# Fitting a nanobody to a plasmid stabilization protein

The starting design is a nanobody (VHH) that lies against a largely helical face of its target, a plasmid stabilization system protein from Hyphomicrobiales. All structures and binding outcomes here are computed predictions, not assay results.

Target sequence: MTKVTLSREAIEDLVRIGDYIFPSNPVRADTFVTELESKCLQLAKMPLAFSKVPHSSAAHIRRRPHGSYLIFYEILDAELVVLRILHGAQDYESILFPDD

Starting design: QVQLQESGGGLVQPGGSLRLSCAASGFTFSSAIMNWVRQAPEKGLEWVSAITGKGGLTYYKDSVKGRFTVSRDNAKNTLYLQMNSLKPEDAAQYYCAKTSGGSGGKMDYRGQGTQVTVSS

The two are predicted to dock like this:
């Protein structure tokens, strides 16, 4: 059974996303972060359902869209790790692959 | 208005177990990312564990992975940390914390803490 965990950075991403929305819509900040959590948990049932990131250094990183955000994750043995949750308009490749 | 009250600390032998509790009020607990942090006398504040609002997703510091389990009961507005296989290096004042985003580890809201002591 695949366990879903978050990296430290992914937890911080969720906090950042909620805080970004909160000044203009506090209720939506809460509901959107909850939606992202649910989408991450759903990956346990369909870990291979979403496309891999098209990058030469990212053989095993996949991405799931939700709204304007992308959930980046990988599968390691019996564990699915959510690596980052980033806005699609960000330069997320520089964040994910800083060595390149 | 945010209130956090930790309990359940105490003295335990190495290899022993403790369960910490954190009673929360003054905010919508079920939508908040909650954290356990600890501070030993000669160490800075360490981020130990975190859990998302619905309790489905967790984070653990590497040195406690497999030994500690964070959980929450949203009906009781209570956060828990089950600590098994305790080691002397786990001895610290433990705090639950509500994270304000954007600070990269800054905890804007913390309780008074509860002391965990592990006898050698």
């Amino acid at each position: 059974m695949t366990k879903v965990t978050l990296s430290r950075e992914a937890i911080e991403d969720l906090v950042r996303i909620g805080d970004y929305i909160f000044p203009s819509n506090p209720v939506r900040a809460d509901t959107f972060v909850t939606e992202l959590e649910s989408k991450c948990l759903q990956l346990a049932k369909m870990p291979l359902a979403f496309s891999k990131v098209p990058h030469s250094s990212a053989a095993h990183i996949r991405r799931r869209p939700h709204g304007s955000y992308l959930i980046f994750y990988e599968i390691l043995d019996a564990e699915l790790v959510v690596l980052r949750i980033l806005h699609g308009a960000q330069d997320y490749e520089s964040i994910l692959f800083p060595d390149d | 208005q945010v209130q956090l009250q930790e309990s359940g600390g105490g003295l335990v032998q190495p290899g022993g177990s403790l369960r910490l509790s954190c009673a929360a009020s003054g905010f919508t607990f079920s939508s908040a990312i909650m954290n356990w942090v600890r501070q030993a006398p000669e160490k800075g504040l360490e981020w130990v564990s975190a859990i998302t609002g619905k309790g489905g997703l967790t984070y653990y510091k590497d040195s406690v992975k497999g030994r500690f389990t964070v959980s929450r009961d949203n009906a009781k507005n209570t956060l828990y940390l089950q600590m098994n296989s305790l080691k002397p290096e786990d001895a610290a004042q433990y705090y639950c914390a509500k994270t304000s985003g954007g600070s990269g580890g800054k905890m804007d809201y913390r309780g008074q803490g509860t002391q965990v002591t592990v006898s050698s």

Residues are numbered sequentially along each chain, not by an antibody scheme. The binder's CDR2 loop gathers around target E37, which forms hydrogen bonds with T52 and the backbone of K54, G55 and G56. Nearby, binder L57 sits between a target strand and helix. Framework residues W47 and Y59 meet the helix bearing target R8. In CDR1, S31 and I33 touch target D30 and L14, respectively, while T99 of CDR3 rests against target V15.

Each trial mutates the working design, meaning the best design so far.

## CDR2 and the adjoining framework

Trial 1 makes T52->R, replacing a threonine that lies against target E37 and hydrogen-bonds to it. Under this mutation, predicted binding is worse. The variant has no reliable placement on the target. Although arginine complements glutamate in charge, it is probably too long for this space.

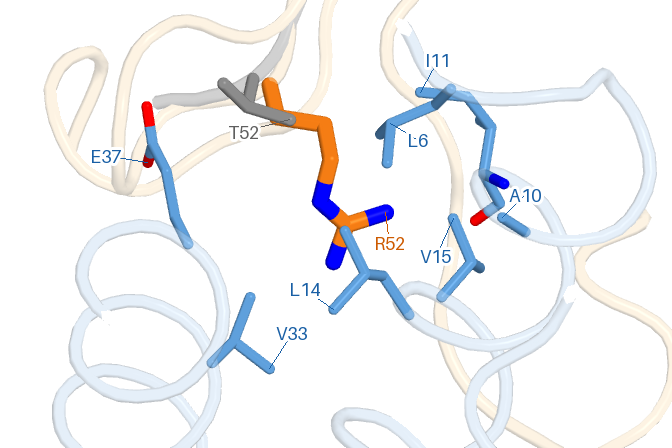
T52->R laid onto the earlier pose near target L14, V33 and E37, with the old side chain gray, the new one orange and target residues blue. Here and below, any dashes link polar atoms that lie close in one sampled model; the discussion ignores those that don't recur across predictions.

Trial 2, G55->N, adds a polar side chain where the binder's backbone bonds to target E37. Carrying it, the binder is predicted to bind less well than the working design. Its position becomes uncertain, so one can only infer that the amide finds no partner to repay the cost of shedding water.

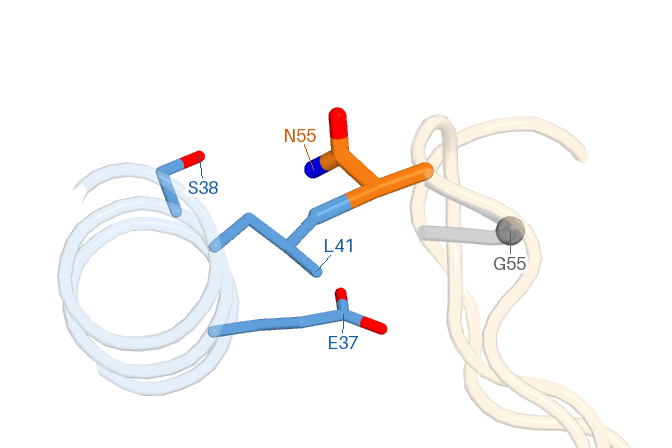
G55->N beside target E37, S38 and L41.

Trial 3 applies G56->Q to the next glycine, whose backbone also bonds to target E37. The variant is dropped, as it is modelled to bind worse. No dependable contacts emerge. The loop may need a backbone shape here that glycine adopts most easily.

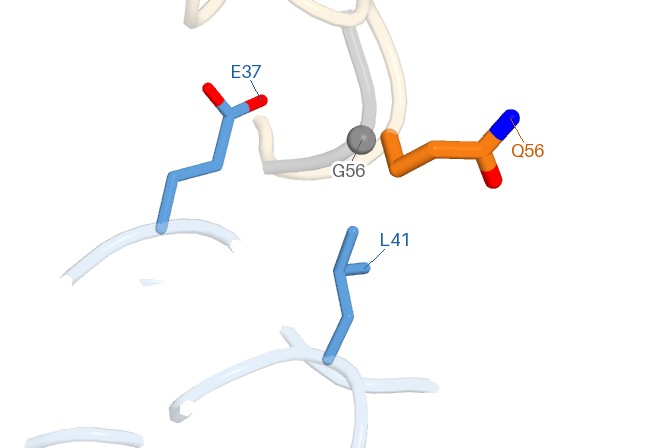
G56->Q beside target E37 and L41.

Trial 4, Y59->W, enlarges the framework ring that rests on target R8. Swapped into the working design, it impairs predicted binding. The complex is poorly defined. Both rings can stack with arginine, but the broader indole may not fit here.

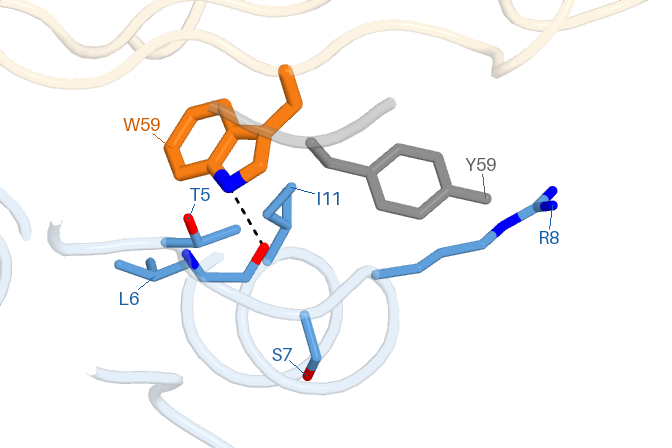
Y59->W near target S7, R8 and I11.

Trial 5 makes T52->I at the threonine bonded to target E37. Under this mutation, computed binding is worse, and the binder's placement is doubtful. Isoleucine keeps threonine's branching but lacks its hydroxyl. Together with the arginine result, this suggests a need for a small hydrogen-bond donor.

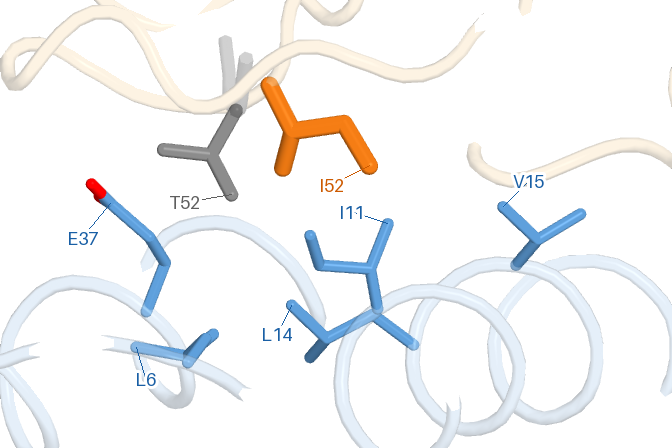
T52->I among target L6, I11, L14 and E37.

## The tip of CDR2 and the edge of CDR3

Trial 6, K54->Y, replaces a lysine that touches target T34 and E37, hydrogen-bonds to S38 and bonds to E37 through its backbone. With tyrosine, the binder is impaired in predicted binding. No trustworthy arrangement results, perhaps because a rigid ring is hard to accommodate against the helix.

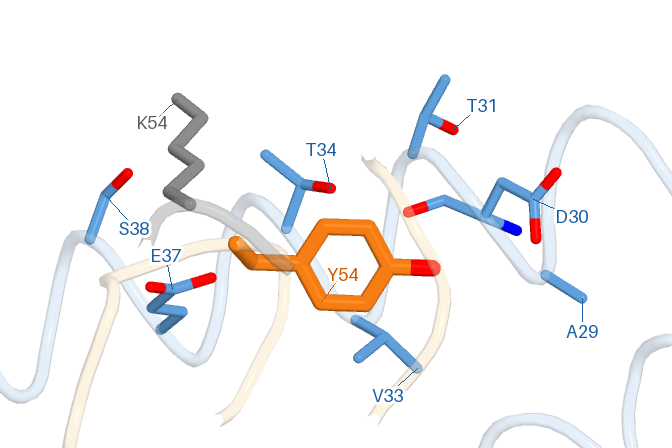
K54->Y laid onto the earlier pose near target D30, T34, E37 and S38.

Trial 7 makes G102->E in CDR3, where glycine only grazes target D19. This variant is set aside for weaker predicted binding. Its contacts cannot be assigned reliably, but repulsion between the new glutamate and D19 is a plausible cause.

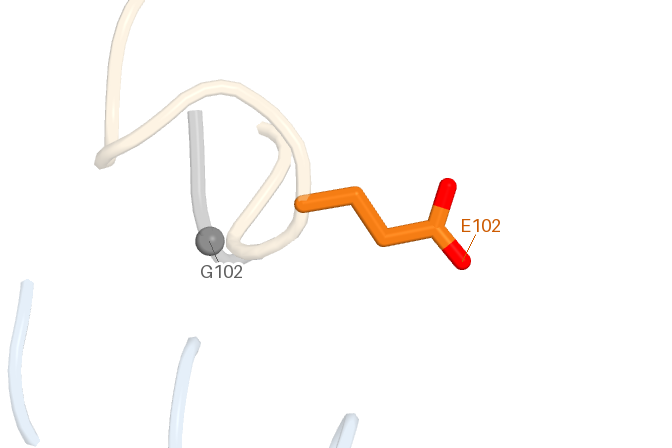
G102->E, with no target residue close enough to be drawn.

Trial 8, K54->G, removes the side chain from the residue contacting target T34, E37 and S38. In the working design, this change leaves predicted binding about the same and is not retained. G54 keeps the backbone bond to E37, and binder K65 gains a salt bridge with target E79. The lysine side chain appears dispensable, although the new bridge might offset its loss.

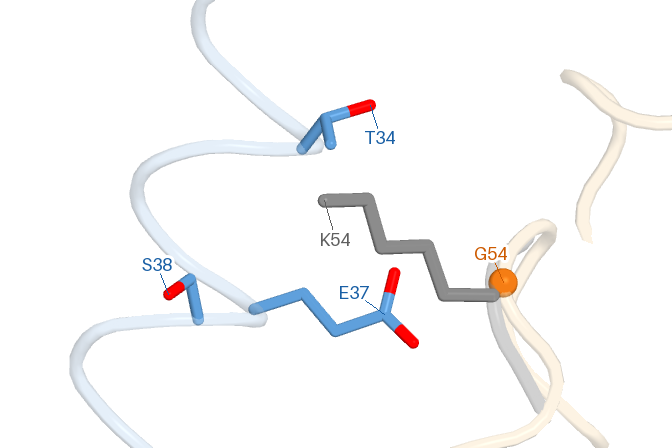
K54->G beside target T34, E37 and S38.

Trial 9, K54->R, alters the same lysine alongside target T34, E37 and S38. With arginine, modelled binding is worse, and the binder has no clear seat. Since glycine is tolerated while tyrosine and arginine are not, bulk seems to matter more than charge.

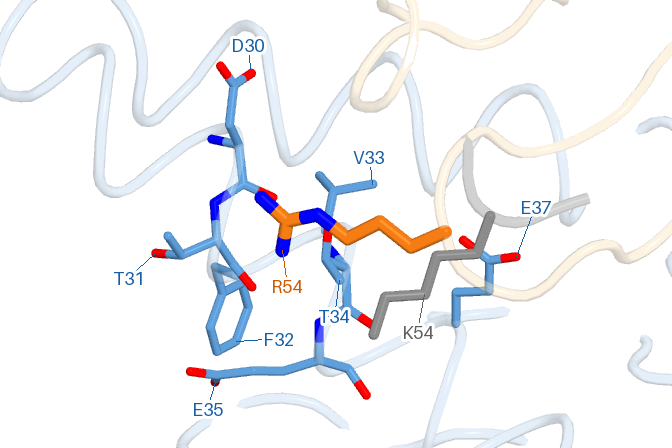
K54->R laid onto the earlier pose near target D30, T34 and E37.

Trial 10, G102->R, puts a positive charge on the glycine that skims target D19. Carrying it, the binder is essentially unchanged in predicted binding, so the working design stays. R102 still hardly reaches D19, which may explain why opposite charges bring no benefit. Elsewhere, binder Y59 gains contact with target S7, and binder K65 pairs with target E79.

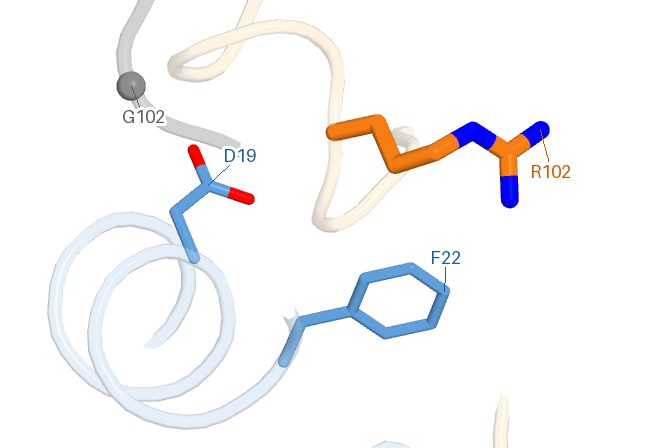
G102->R near target D19 and F22, with the old binder laid onto the new pose.

## Along the helix bearing E37

Trial 11 makes G56->N at a glycine whose backbone bonds to target E37. The variant is discarded because it is expected to bind worse. Its geometry is unresolved. Asparagine often substitutes for glycine in turns, so this position may simply lack room for a side chain.

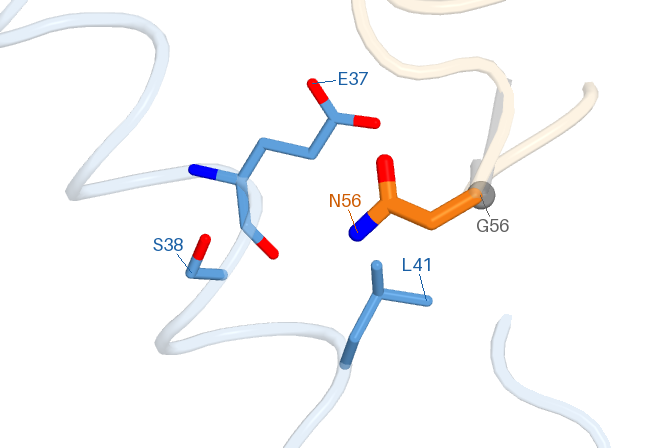
G56->N laid onto the earlier pose beside target E37, S38 and L41.

Trial 12, G53->R, replaces a glycine with only marginal contact to target E37. Introduced into the working design, it weakens computed binding. No convincing complex forms in the model. A long, charged group may be difficult to keep solvated this close to the helix.

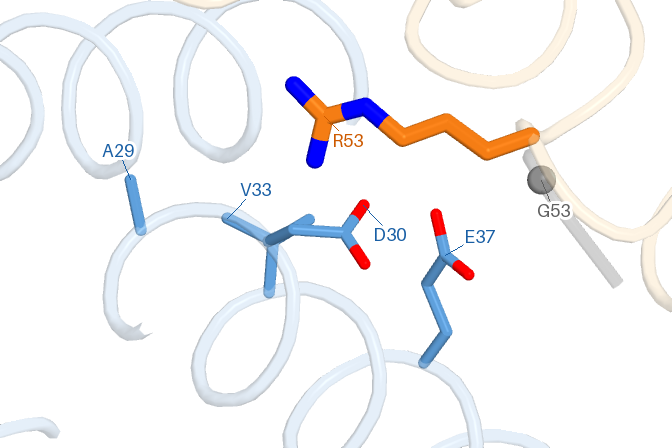
G53->R near target A29, D30, V33 and E37.

Trial 13, S31->A, removes the hydroxyl from a CDR1 serine that touches and hydrogen-bonds to target D30. Under this mutation, predicted binding is largely unaffected, and serine stays. A31 still touches D30 but loses the bond, while binder T99 loses contact with target V15. Neither lost interaction seems decisive.

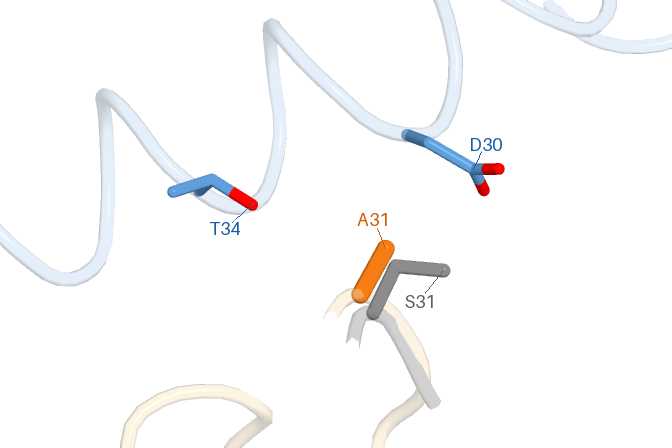
S31->A beside target D30 and T34.

Trial 14, L57->I, reshapes the leucine nestled among target V4, L6, E37, C40 and L41. With isoleucine, the binder falls behind the working design in predicted binding. Its placement is unreliable. The two residues match in size and are both hydrophobic, so the pocket probably discriminates by where the side chain branches.

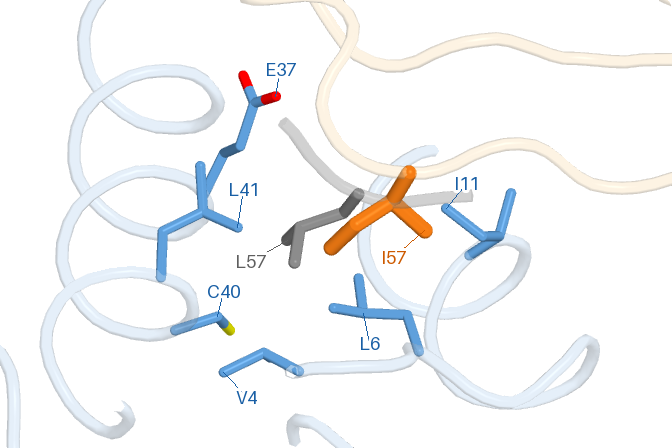
L57->I among target V4, L6, E37, C40 and L41.

Trial 15, G55->V, adds a small nonpolar side chain to a glycine whose backbone bonds to target E37. The variant is predicted to bind better and becomes the working design. V55 lies against target E37 and L41. Binder K54 gains a salt bridge to target D30 but loses its T34 contact and its backbone bond to E37. Binder K65 pairs with target E79, and binder S31 no longer rests on D30.

The contrast with asparagine suggests that position 55 rewards nonpolar surface, which can cover L41 and the carbon portion of E37. The K65 bridge is a less likely explanation, since it also appears in trials without a predicted gain.

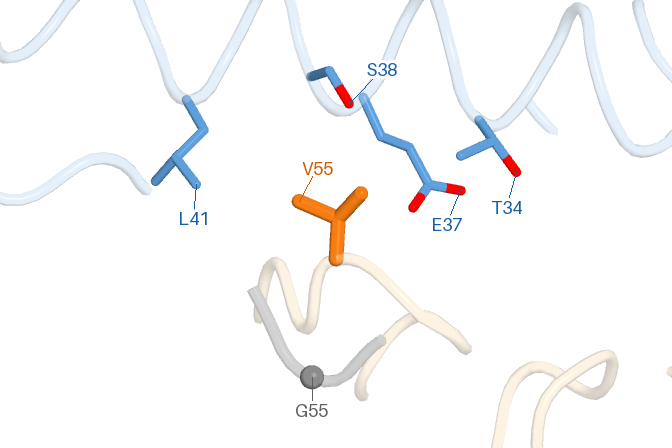
G55->V near target E37, S38 and L41, with the old binder laid onto the new pose.

## The surface around F22 and V33

Trial 16 makes G101->I at a CDR3 glycine that only brushes target D19. Swapped into the working design, which now holds V55, it greatly boosts predicted binding and is carried forward. I101 settles against target G18 and F22, while binder L57 and T99 regain their contacts with target C40 and V15, respectively. Lacking a side chain, G18 probably leaves a hollow beside the F22 ring that isoleucine fills, giving CDR3 a hydrophobic anchor.

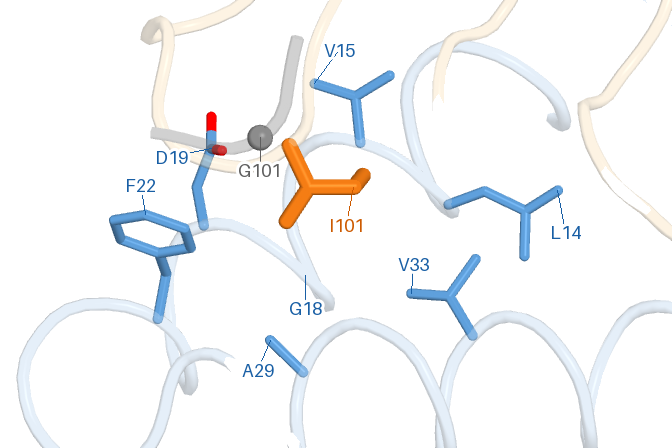
G101->I near target V15, G18, D19, F22 and V33.

Trial 17, G53->L, changes a glycine that scarcely meets target E37. With leucine, computed binding is about the same, and the mutation is not kept. L53 touches target V33 and bonds to E37 through its backbone. Binder S31 recovers its bond to target D30, and binder K54 its T34 contact and E37 backbone bond. These contacts do not explain the absence of a gain. Leucine seems better tolerated than arginine here, though the two are tested in different working designs.

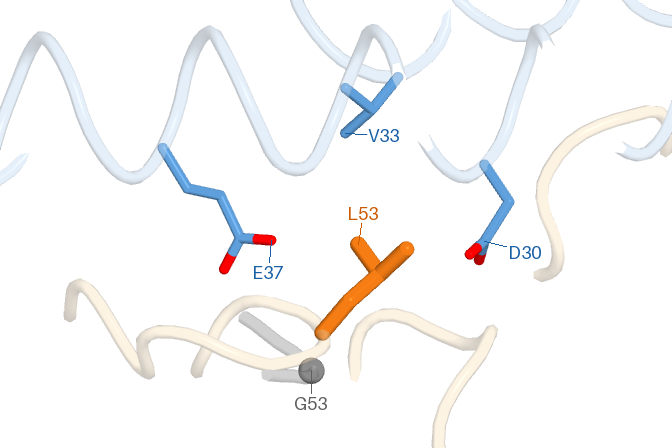
G53->L beside target D30, V33 and E37.

Trial 18, G102->W, replaces a glycine whose backbone now hydrogen-bonds to target D19. Carrying it, the binder is severely impaired in predicted binding. W102 finds no lasting contact, and neighboring I101 loses its hold on target G18 and F22. The large ring probably distorts the loop and displaces its anchor.

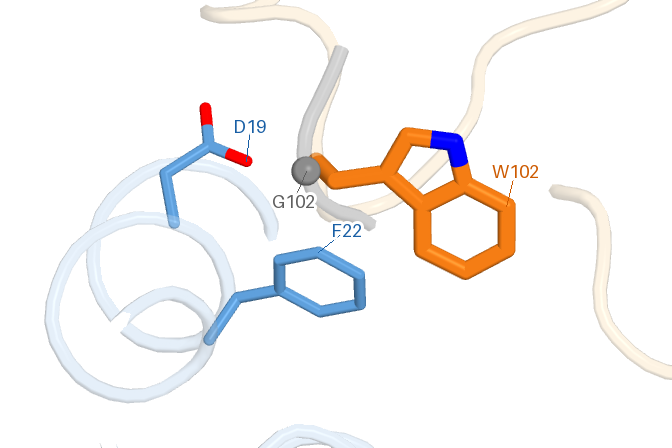
G102->W near target D19 and F22.

## What the target wants from a binder

The best design overall is G55->V/G101->I. It has a confidently modelled interface and is predicted to bind far better than the starting design.

Final design: QVQLQESGGGLVQPGGSLRLSCAASGFTFSSAIMNWVRQAPEKGLEWVSAITGKVGLTYYKDSVKGRFTVSRDNAKNTLYLQMNSLKPEDAAQYYCAKTSIGSGGKMDYRGQGTQVTVSS

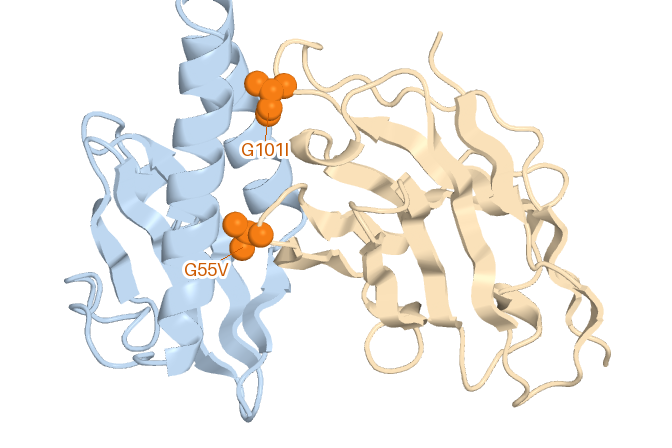
The final complex, with the target pale blue, the binder pale orange and the side chains from G55->V/G101->I as orange spheres.

The predictions favor two hydrophobic anchors. In CDR2, a compact valine at 55 covers target E37 and L41, while leucine at 57 fits among target L6, E37, C40 and L41. In CDR3, isoleucine at 101 covers target G18 and F22 and brings the largest predicted gain. The framework aromatics W47 and Y59 add packing around target R8 and I11, as T99 does at target V15.

Polar contacts surround these anchors. Target E37 bonds to the small donor T52 and, in the final model, to the backbone of V55. The backbones of binder G102 and G104 bond to target D19, and binder T58 pairs backbone to backbone with target L6. Binder K54 and K65 form salt bridges with target D30 and E79, respectively.

The predictions favor keeping glycine at binder position 56, and the particular shapes of T52, L57 and Y59. They disfavor bulkier residues at 54, asparagine at 55, and glutamate or tryptophan at 102. Although the site is rich in acidic residues, arginine at 52, 53, 54 or 102 brings no predicted benefit. The modelled gains come from modest nonpolar side chains placed where the target offers uncovered hydrophobic surface.